Fitting a minibinder to a SET domain-containing protein

The chemical problem at this site is how to cover an oily surface, rich in phenylalanine and aliphatic side chains, while accommodating the charges and loop backbone mixed into it. Burying nonpolar groups usually pays, but a polar group cut off from water needs a new partner.

The target is a SET domain-containing protein from Candidatus Taylorbacteria: MLLVKTKLKTSDRHGIGLFADQFIRRGTVTWRRSRVFDVAFPPKSLSRMPAFIKKQFLKYSYFDHGKKEYILCFDDQRFINHSRRPNIQSCPHLDKAIRDIKKGEELVCNYRDYEYDWFERRRLNEKSFKK

The starting binder has 88 residues: MTKEELKKEIIEIVSEILKGNNKEFIDELREYLDNYDVPILEEILEAVKKLKKYLEKNPDKDIILKDSKFKRAQIILLIMQVIEKNFQ

Backbone model:
């Protein structure tokens, strides 16, 4: 669940981006996984899903290697873009601002910090997020 | 419909879909919907109405679709699709 005010906008980096709608001080926890909102399934449970649900779920989820689970992020946090120079430090359960972030700045994280094989799993190039 | 009327109707339909003890999810959903205005809320309402009709027409065919956790996942996925479509 996002713990700061945000707004979605078209991003110069990639598609839809997540933008600060307030000042965010360095060290602020900006997002925390909610067991109520964010739904987690082990890989075994996915094989039991009807194909059309499974395809949608995999499109919008990430994999937590520590817990061996796919996690569906409920809120607008899922729109956070990748950067090699992030302003957010991510792990599978928590995001934290690593510098002061102005209102209107895009929130970005390094996807490899929460899912080390994010690009490989999806056969995507990291440079698709270059801006 | 007003934003508050749309929110109430979305919450009512989601509550009917989920049934049982989903109070925390419903409370968080109500708060989340405050982030969006009438056009997007109208599309979310239509999406949850369609899901409800689908589940009513398929009551015994897919037990996974009836599980509360999978129902919450389906609601989340529908909302994400509406939002993504509206931003391209």
């Amino acid at each position: 669940m996002l713990l700061v005010k945000t707004k979605l906008k078209t991003s110069d980096r990639h598609g839809i981006g997540l933008f600060a709608d307030q000042f965010i001080r360095r060290g602020t926890v900006t997002w925390r996984r909610s067991r109520v909102f964010d739904v987690a399934f082990p890989p075994k449970s996915l094989s039991r899903m009807p194909a059309f649900i499974k395809k949608q779920f995999l499109k919008y989820s990430y994999f937590d290697h520590g817990k061996k689970e796919y996690i569906l992020c409920f809120d607008d946090q899922r729109f956070i873009n990748h950067s090699r120079r992030p302003n957010i430090q991510s792990c599978p359960h928590l995001d934290k601002a690593i510098r002061d972030i102005k209102k209107g700045e895009e929130l970005v994280c390094n996807y490899r910090d929460y899912e080390y094989d994010w690009f490989e799993r999806r056969r995507l190039n990291e440079k698709s997020f270059k801006k | 419909m007003t934003k508050e009327e749309l929110k109430k109707e979305i919450i009512e339909i989601v509550s009917e879909i989920l049934k049982g003890n989903n109070k925390e999810f419903i409370d968080e959903l109500r708060e989340y919907l405050d982030n969006y205005d009438v056009p997007i809320l109208e599309e979310i309402l239509e999406a949850v109405k369609k899901l409800k009709k689908y589940l009513e027409k398929n009551p015994d065919k897919d037990i996974i679709l009836k599980d509360s956790k999978f129902k919450r996942a389906q609601i989340i996925l529908l909302i994400m699709q509406v939002i993504e479509k509206n931003f391209q």

All structures and binding effects here come from computation, and none has been measured. The binder meets the target mainly through helices 2 and 4. Every mutation is in the binder, and each mutant is made from and compared with the working design, meaning the best one so far.

E28→P, in helix 2, makes no real difference to predicted binding and is set aside. Proline rests against the target's M1 and F37 just as glutamate does, so the acidic group seems dispensable.

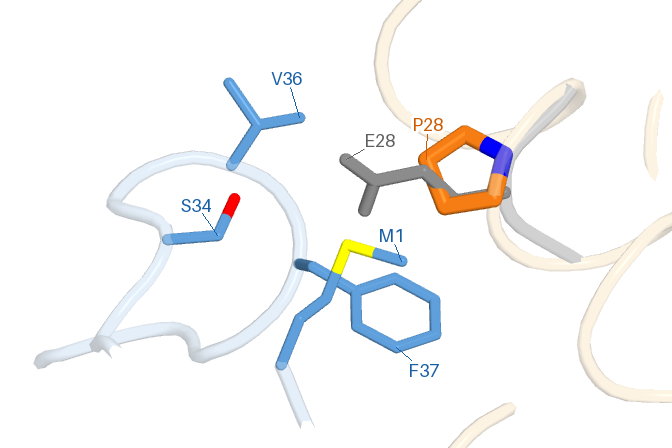
E28→P beside target M1, S34, V36 and F37, with the old side chain gray, the new one orange and target residues blue. Each close-up shows one of several predicted models, with close polar atoms joined by dashes; the discussion ignores those that don't recur across predictions.

Next door, L29→V gives a predicted gain and becomes the working design. Both side chains touch target F74. Elsewhere, binder R72 gains a hydrogen bond to the backbone of target V36, and binder E84 a salt bridge to target K59. The smaller valine may let the helices settle differently, though the R72 bond also appears with E28→P, where it brings no benefit.

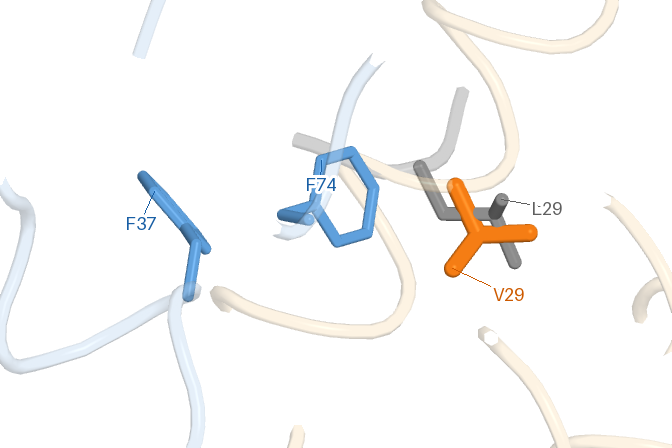
L29→V near target F37 and F74.

I76→A with I83→L, both in helix 4, produces a predicted gain, and both are kept. Alanine holds on to target F74 but loses isoleucine's contact with L72, while leucine 83 adds target L8 to the existing F79 contact. Binder F25 and R72 also reach target V36 and V39, respectively, although a couple of contacts elsewhere drop out. Less bulk at 76 may allow closer seating, or leucine may fit its greasy patch better; the pair cannot tell us which.

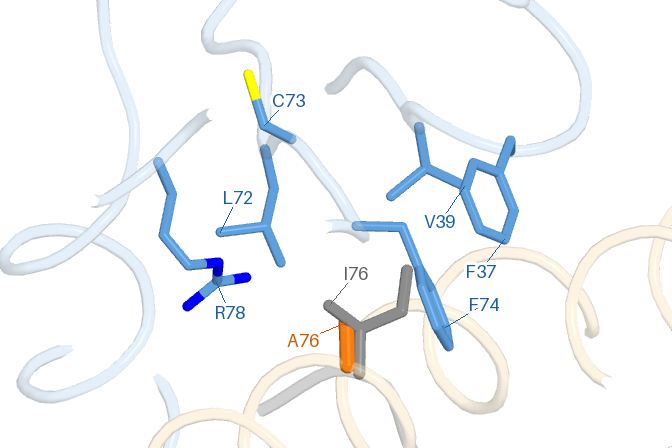
I76→A among target F37, V39, L72, C73, F74 and R78.

Combining E28→L in helix 2 with M80→H in helix 4 brings a predicted gain, and both join the working design. Leucine gives up a hydrogen bond to target S34 but offers a fully nonpolar side chain to M1 and F37. Methionine 80 lies against target Y60, L72 and R78, whereas histidine sits against F74 and R78 and hydrogen-bonds to the backbone of C73 and F74. Its ring nitrogens can satisfy polar groups that methionine serves poorly. That is a plausible explanation, but leucine may share the credit.

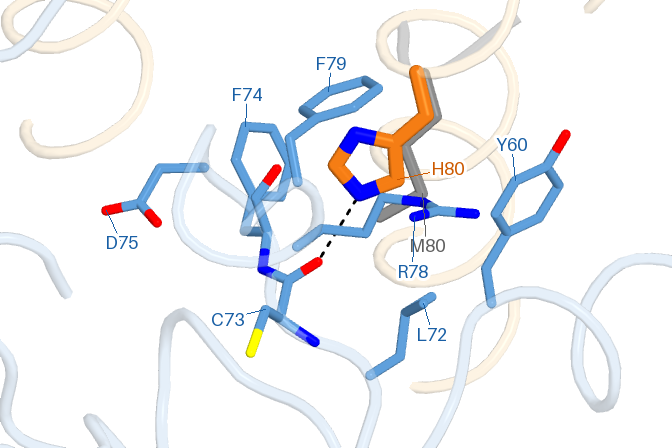
M80→H with target Y60, L72, C73, F74, D75, R78 and F79.

A73→M plus Q81→N, in helix 4, leaves predicted binding about level, and neither is kept. Alanine touches only target F41, while methionine also reaches M49, F57 and L72. Asparagine retains glutamine's hydrogen bond to target Q56 and adds one to Y60. The contacts don't explain why this richer interface does no better.

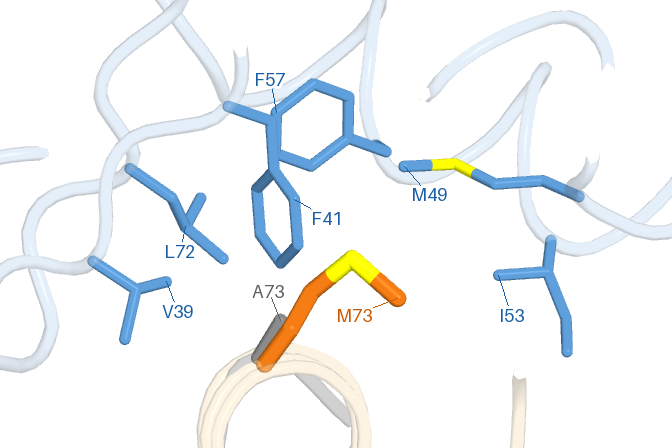
A73→M among target V39, F41, M49, I53, F57 and L72.

A73→M alone is also predicted to be neutral, so alanine stays. Methionine fills the same hydrophobic patch, while binder F70 loses touch with target I53. There is room at 73, but filling it apparently earns little.

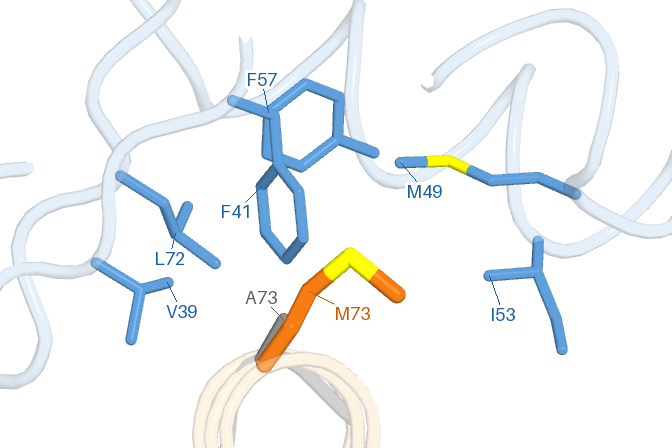
A73→M alone, facing target F41, M49, I53, F57 and L72.

With L77→I and Q81→N, predicted binding hardly moves, and the working design stands. Isoleucine, also in helix 4, takes over leucine's contacts with target Q56, F57, Y60 and L72, suggesting that either branching pattern fits. Asparagine again bonds to Q56 and Y60, while binder Y54 leaves target F52.

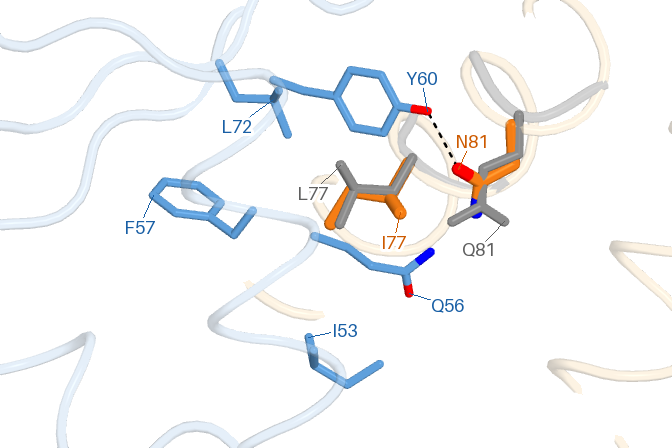
L77→I and Q81→N near target I53, Q56, F57, Y60 and L72.

I64→E with Q81→N yields neither a predicted gain nor a loss, and is dropped. Isoleucine 64, in a binder loop, lies against target R48. Glutamate has the complementary charge but only grazes that arginine and forms no salt bridge. Here asparagine simply reproduces glutamine's bond to target Q56.

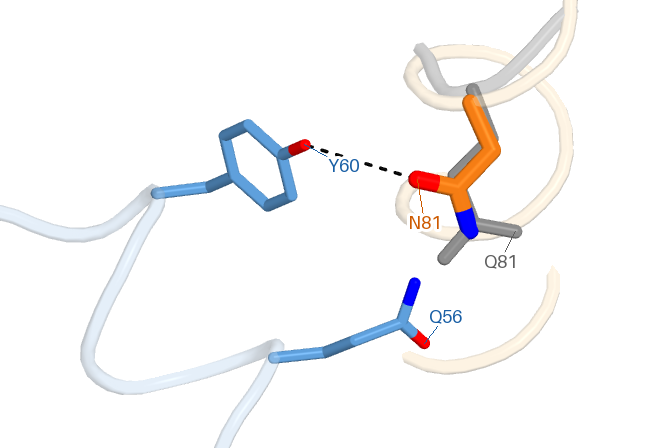
Q81→N beside target Q56 and Y60.

H80→N together with Q88→V causes a predicted loss and is discarded. Asparagine still touches target R78 but loses histidine's hydrogen bonds to the C73 and F74 backbone, along with its packing against F74. At the binder's C-terminus, glutamine only brushes target I16, and valine has no lasting contact. Position 80 is therefore the likelier cause, though it is not tested alone. Polarity seems insufficient there without the reach and shape of the ring.

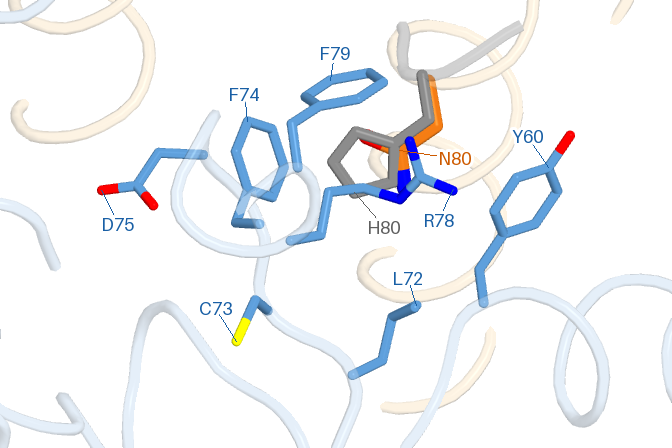
H80→N with target Y60, L72, C73, F74, D75, R78 and F79.

F70→Y, in helix 4, has no appreciable predicted effect, and phenylalanine remains. Either ring lies on target M49 and I53, and the added hydroxyl finds no hydrogen-bond partner on the target.

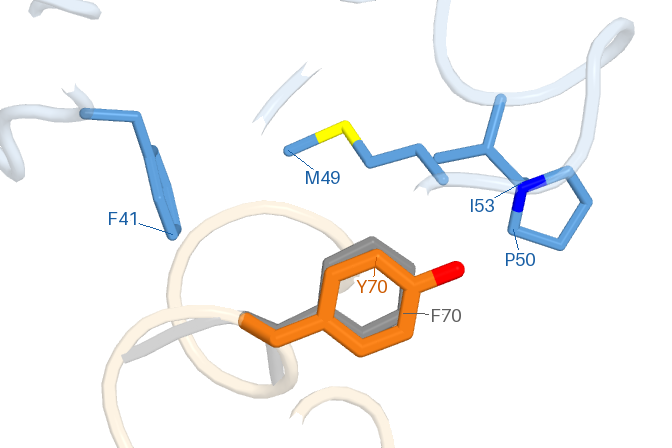
F70→Y near target F41, M49, P50 and I53.

Pairing Y36→K with L77→I is a draw in predicted binding, so neither carries forward. Tyrosine 36, in a binder loop, touches and hydrogen-bonds to target D76. Lysine substitutes a salt bridge, perhaps an even trade given the cost of stripping water from charges. Isoleucine again matches leucine's contacts, while binder F87 loses its backbone hydrogen bond to target T10 and touches K9.

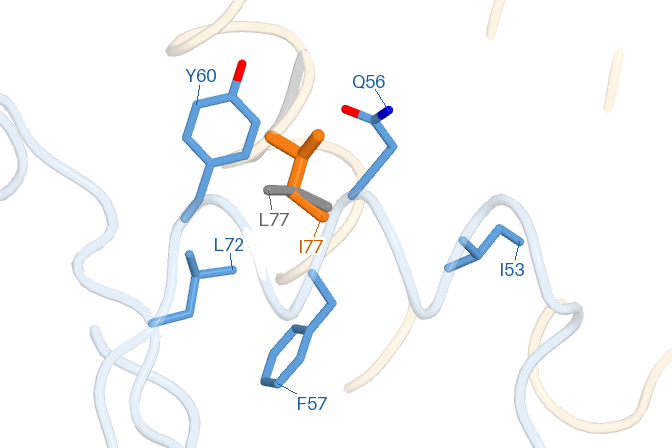
L77→I among target I53, Q56, F57, Y60 and L72.

For Y36→K with I64→E, the prediction is likewise flat, and the working design is unchanged. Lysine again replaces tyrosine's hydrogen bond with a salt bridge to target D76, and glutamate largely gives up isoleucine's contact with R48. Matching the target's charges offers no evident advantage in these loops.

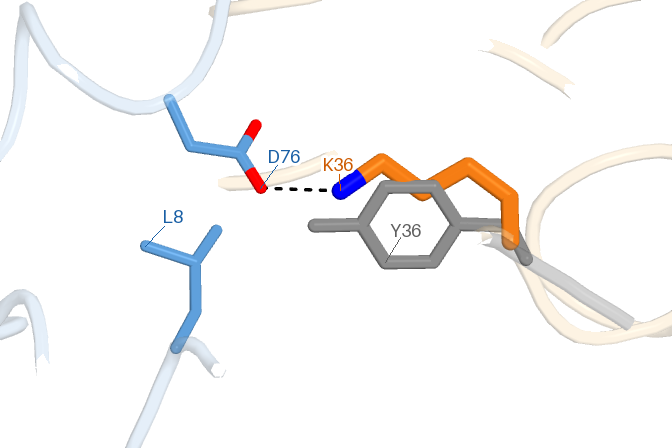
Y36→K with target L8 and D76.

Q81→N by itself leaves predicted binding much as it was, and glutamine stays. This time the shorter amide loses the bond to target Q56 and just skims Y60. Since its bonds come and go between mutants with similar outcomes, they probably contribute little.

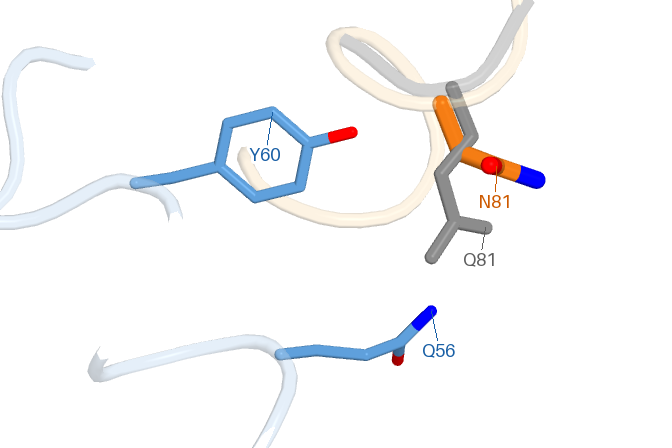
Q81→N alone, near target Q56 and Y60.

A73→M with L77→I comes out roughly even in the prediction and is not adopted. Methionine extends beyond target F41 to F57 and L72, both of which isoleucine touches just as leucine does. Position 77 may already cover that surface adequately.

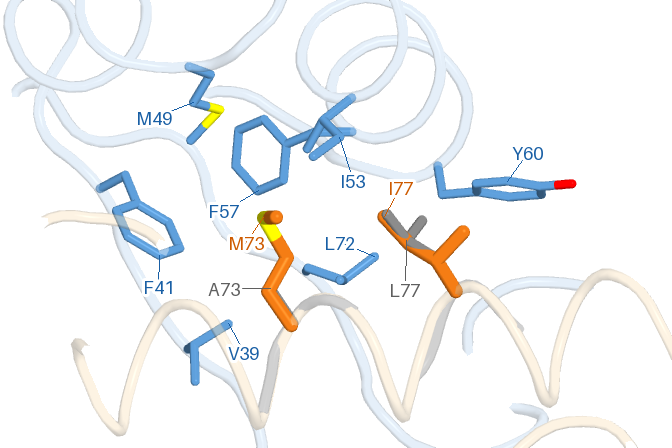
A73→M and L77→I near target F41, M49, I53, F57, Y60 and L72.

On its own, I64→E brings no clear predicted change, so isoleucine is retained. Contact with target R48 fades, and binder F70 picks up that arginine while leaving I53. A few other packing contacts disappear too, so the loop's hold on R48 looks expendable.

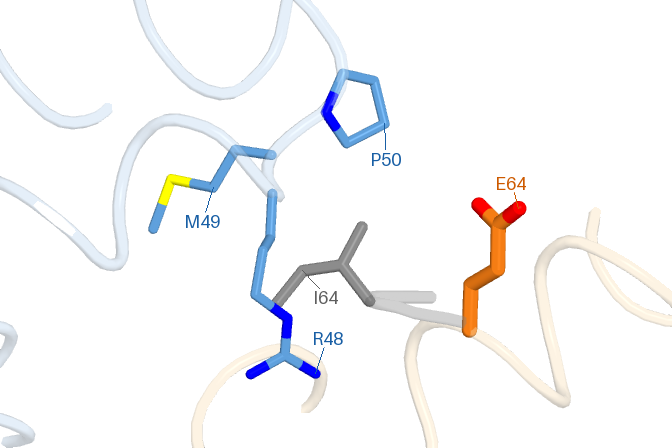
I64→E beside target R48, M49 and P50.

Q74→L, in helix 4, is predicted to bind about as well as the working design and is passed over. Leucine looks like the natural partner for target I53, but glutamine already leans on it, and no new partner is gained. Binder E84 meanwhile stops packing against target Y60.

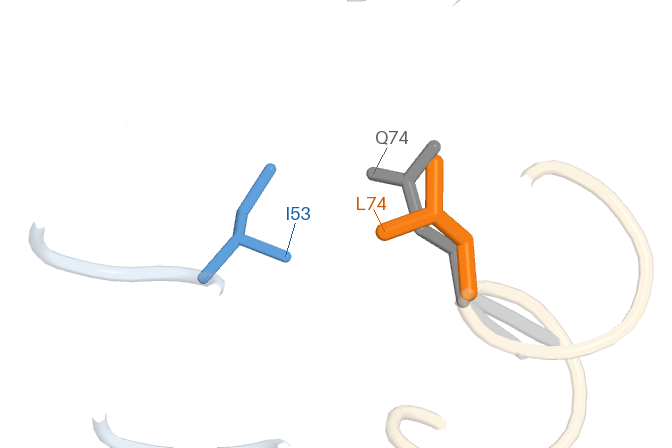
Q74→L beside target I53.

The best design overall carries E28→L, L29→V, I76→A, M80→H and I83→L. It shows a large predicted gain over the start, with a confidently modelled interface.

Its sequence is: MTKEELKKEIIEIVSEILKGNNKEFIDLVREYLDNYDVPILEEILEAVKKLKKYLEKNPDKDIILKDSKFKRAQIALLIHQVLEKNFQ

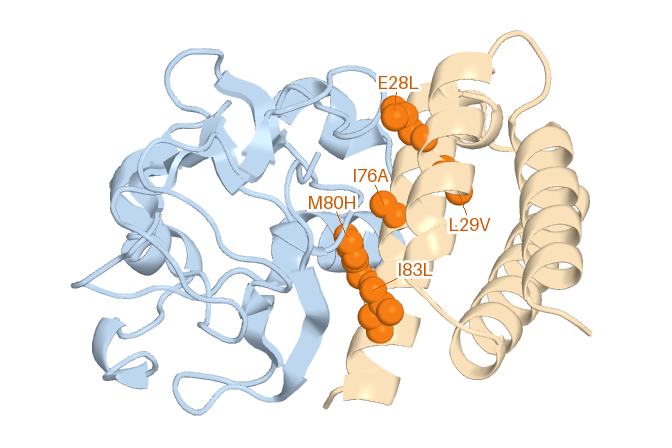
The final complex, with the target pale blue, the binder pale orange and side chains that differ from the start as orange spheres.

The predictions favor a binder that surrounds target F74 with nonpolar side chains, here F25, V29, Y32, I75, A76 and I79, with compact ones at 29 and probably 76. They favor histidine at 80, bonding to the backbone of that same target loop. Leucines at 28 and 83 suit the target's M1/F37 and L8/F79 patches, though each was adopted as part of a pair.

Around that core, binder position 77 takes leucine or isoleucine against target F57 and Y60, position 70 takes phenylalanine or tyrosine against M49 and I53, and position 36 can meet D76 with a hydroxyl or a positive charge. Binder E84, paired with target Y60 and R78, and F87, on L8 and I16, also support the modelled interface but are never varied.

The main change to avoid is shortening histidine 80 to asparagine, the likely source of the only predicted loss. Extra bulk at 73, a leucine at 74, a shorter amide at 81 and new charges at 36 or 64 are tolerated but bring no predicted gain.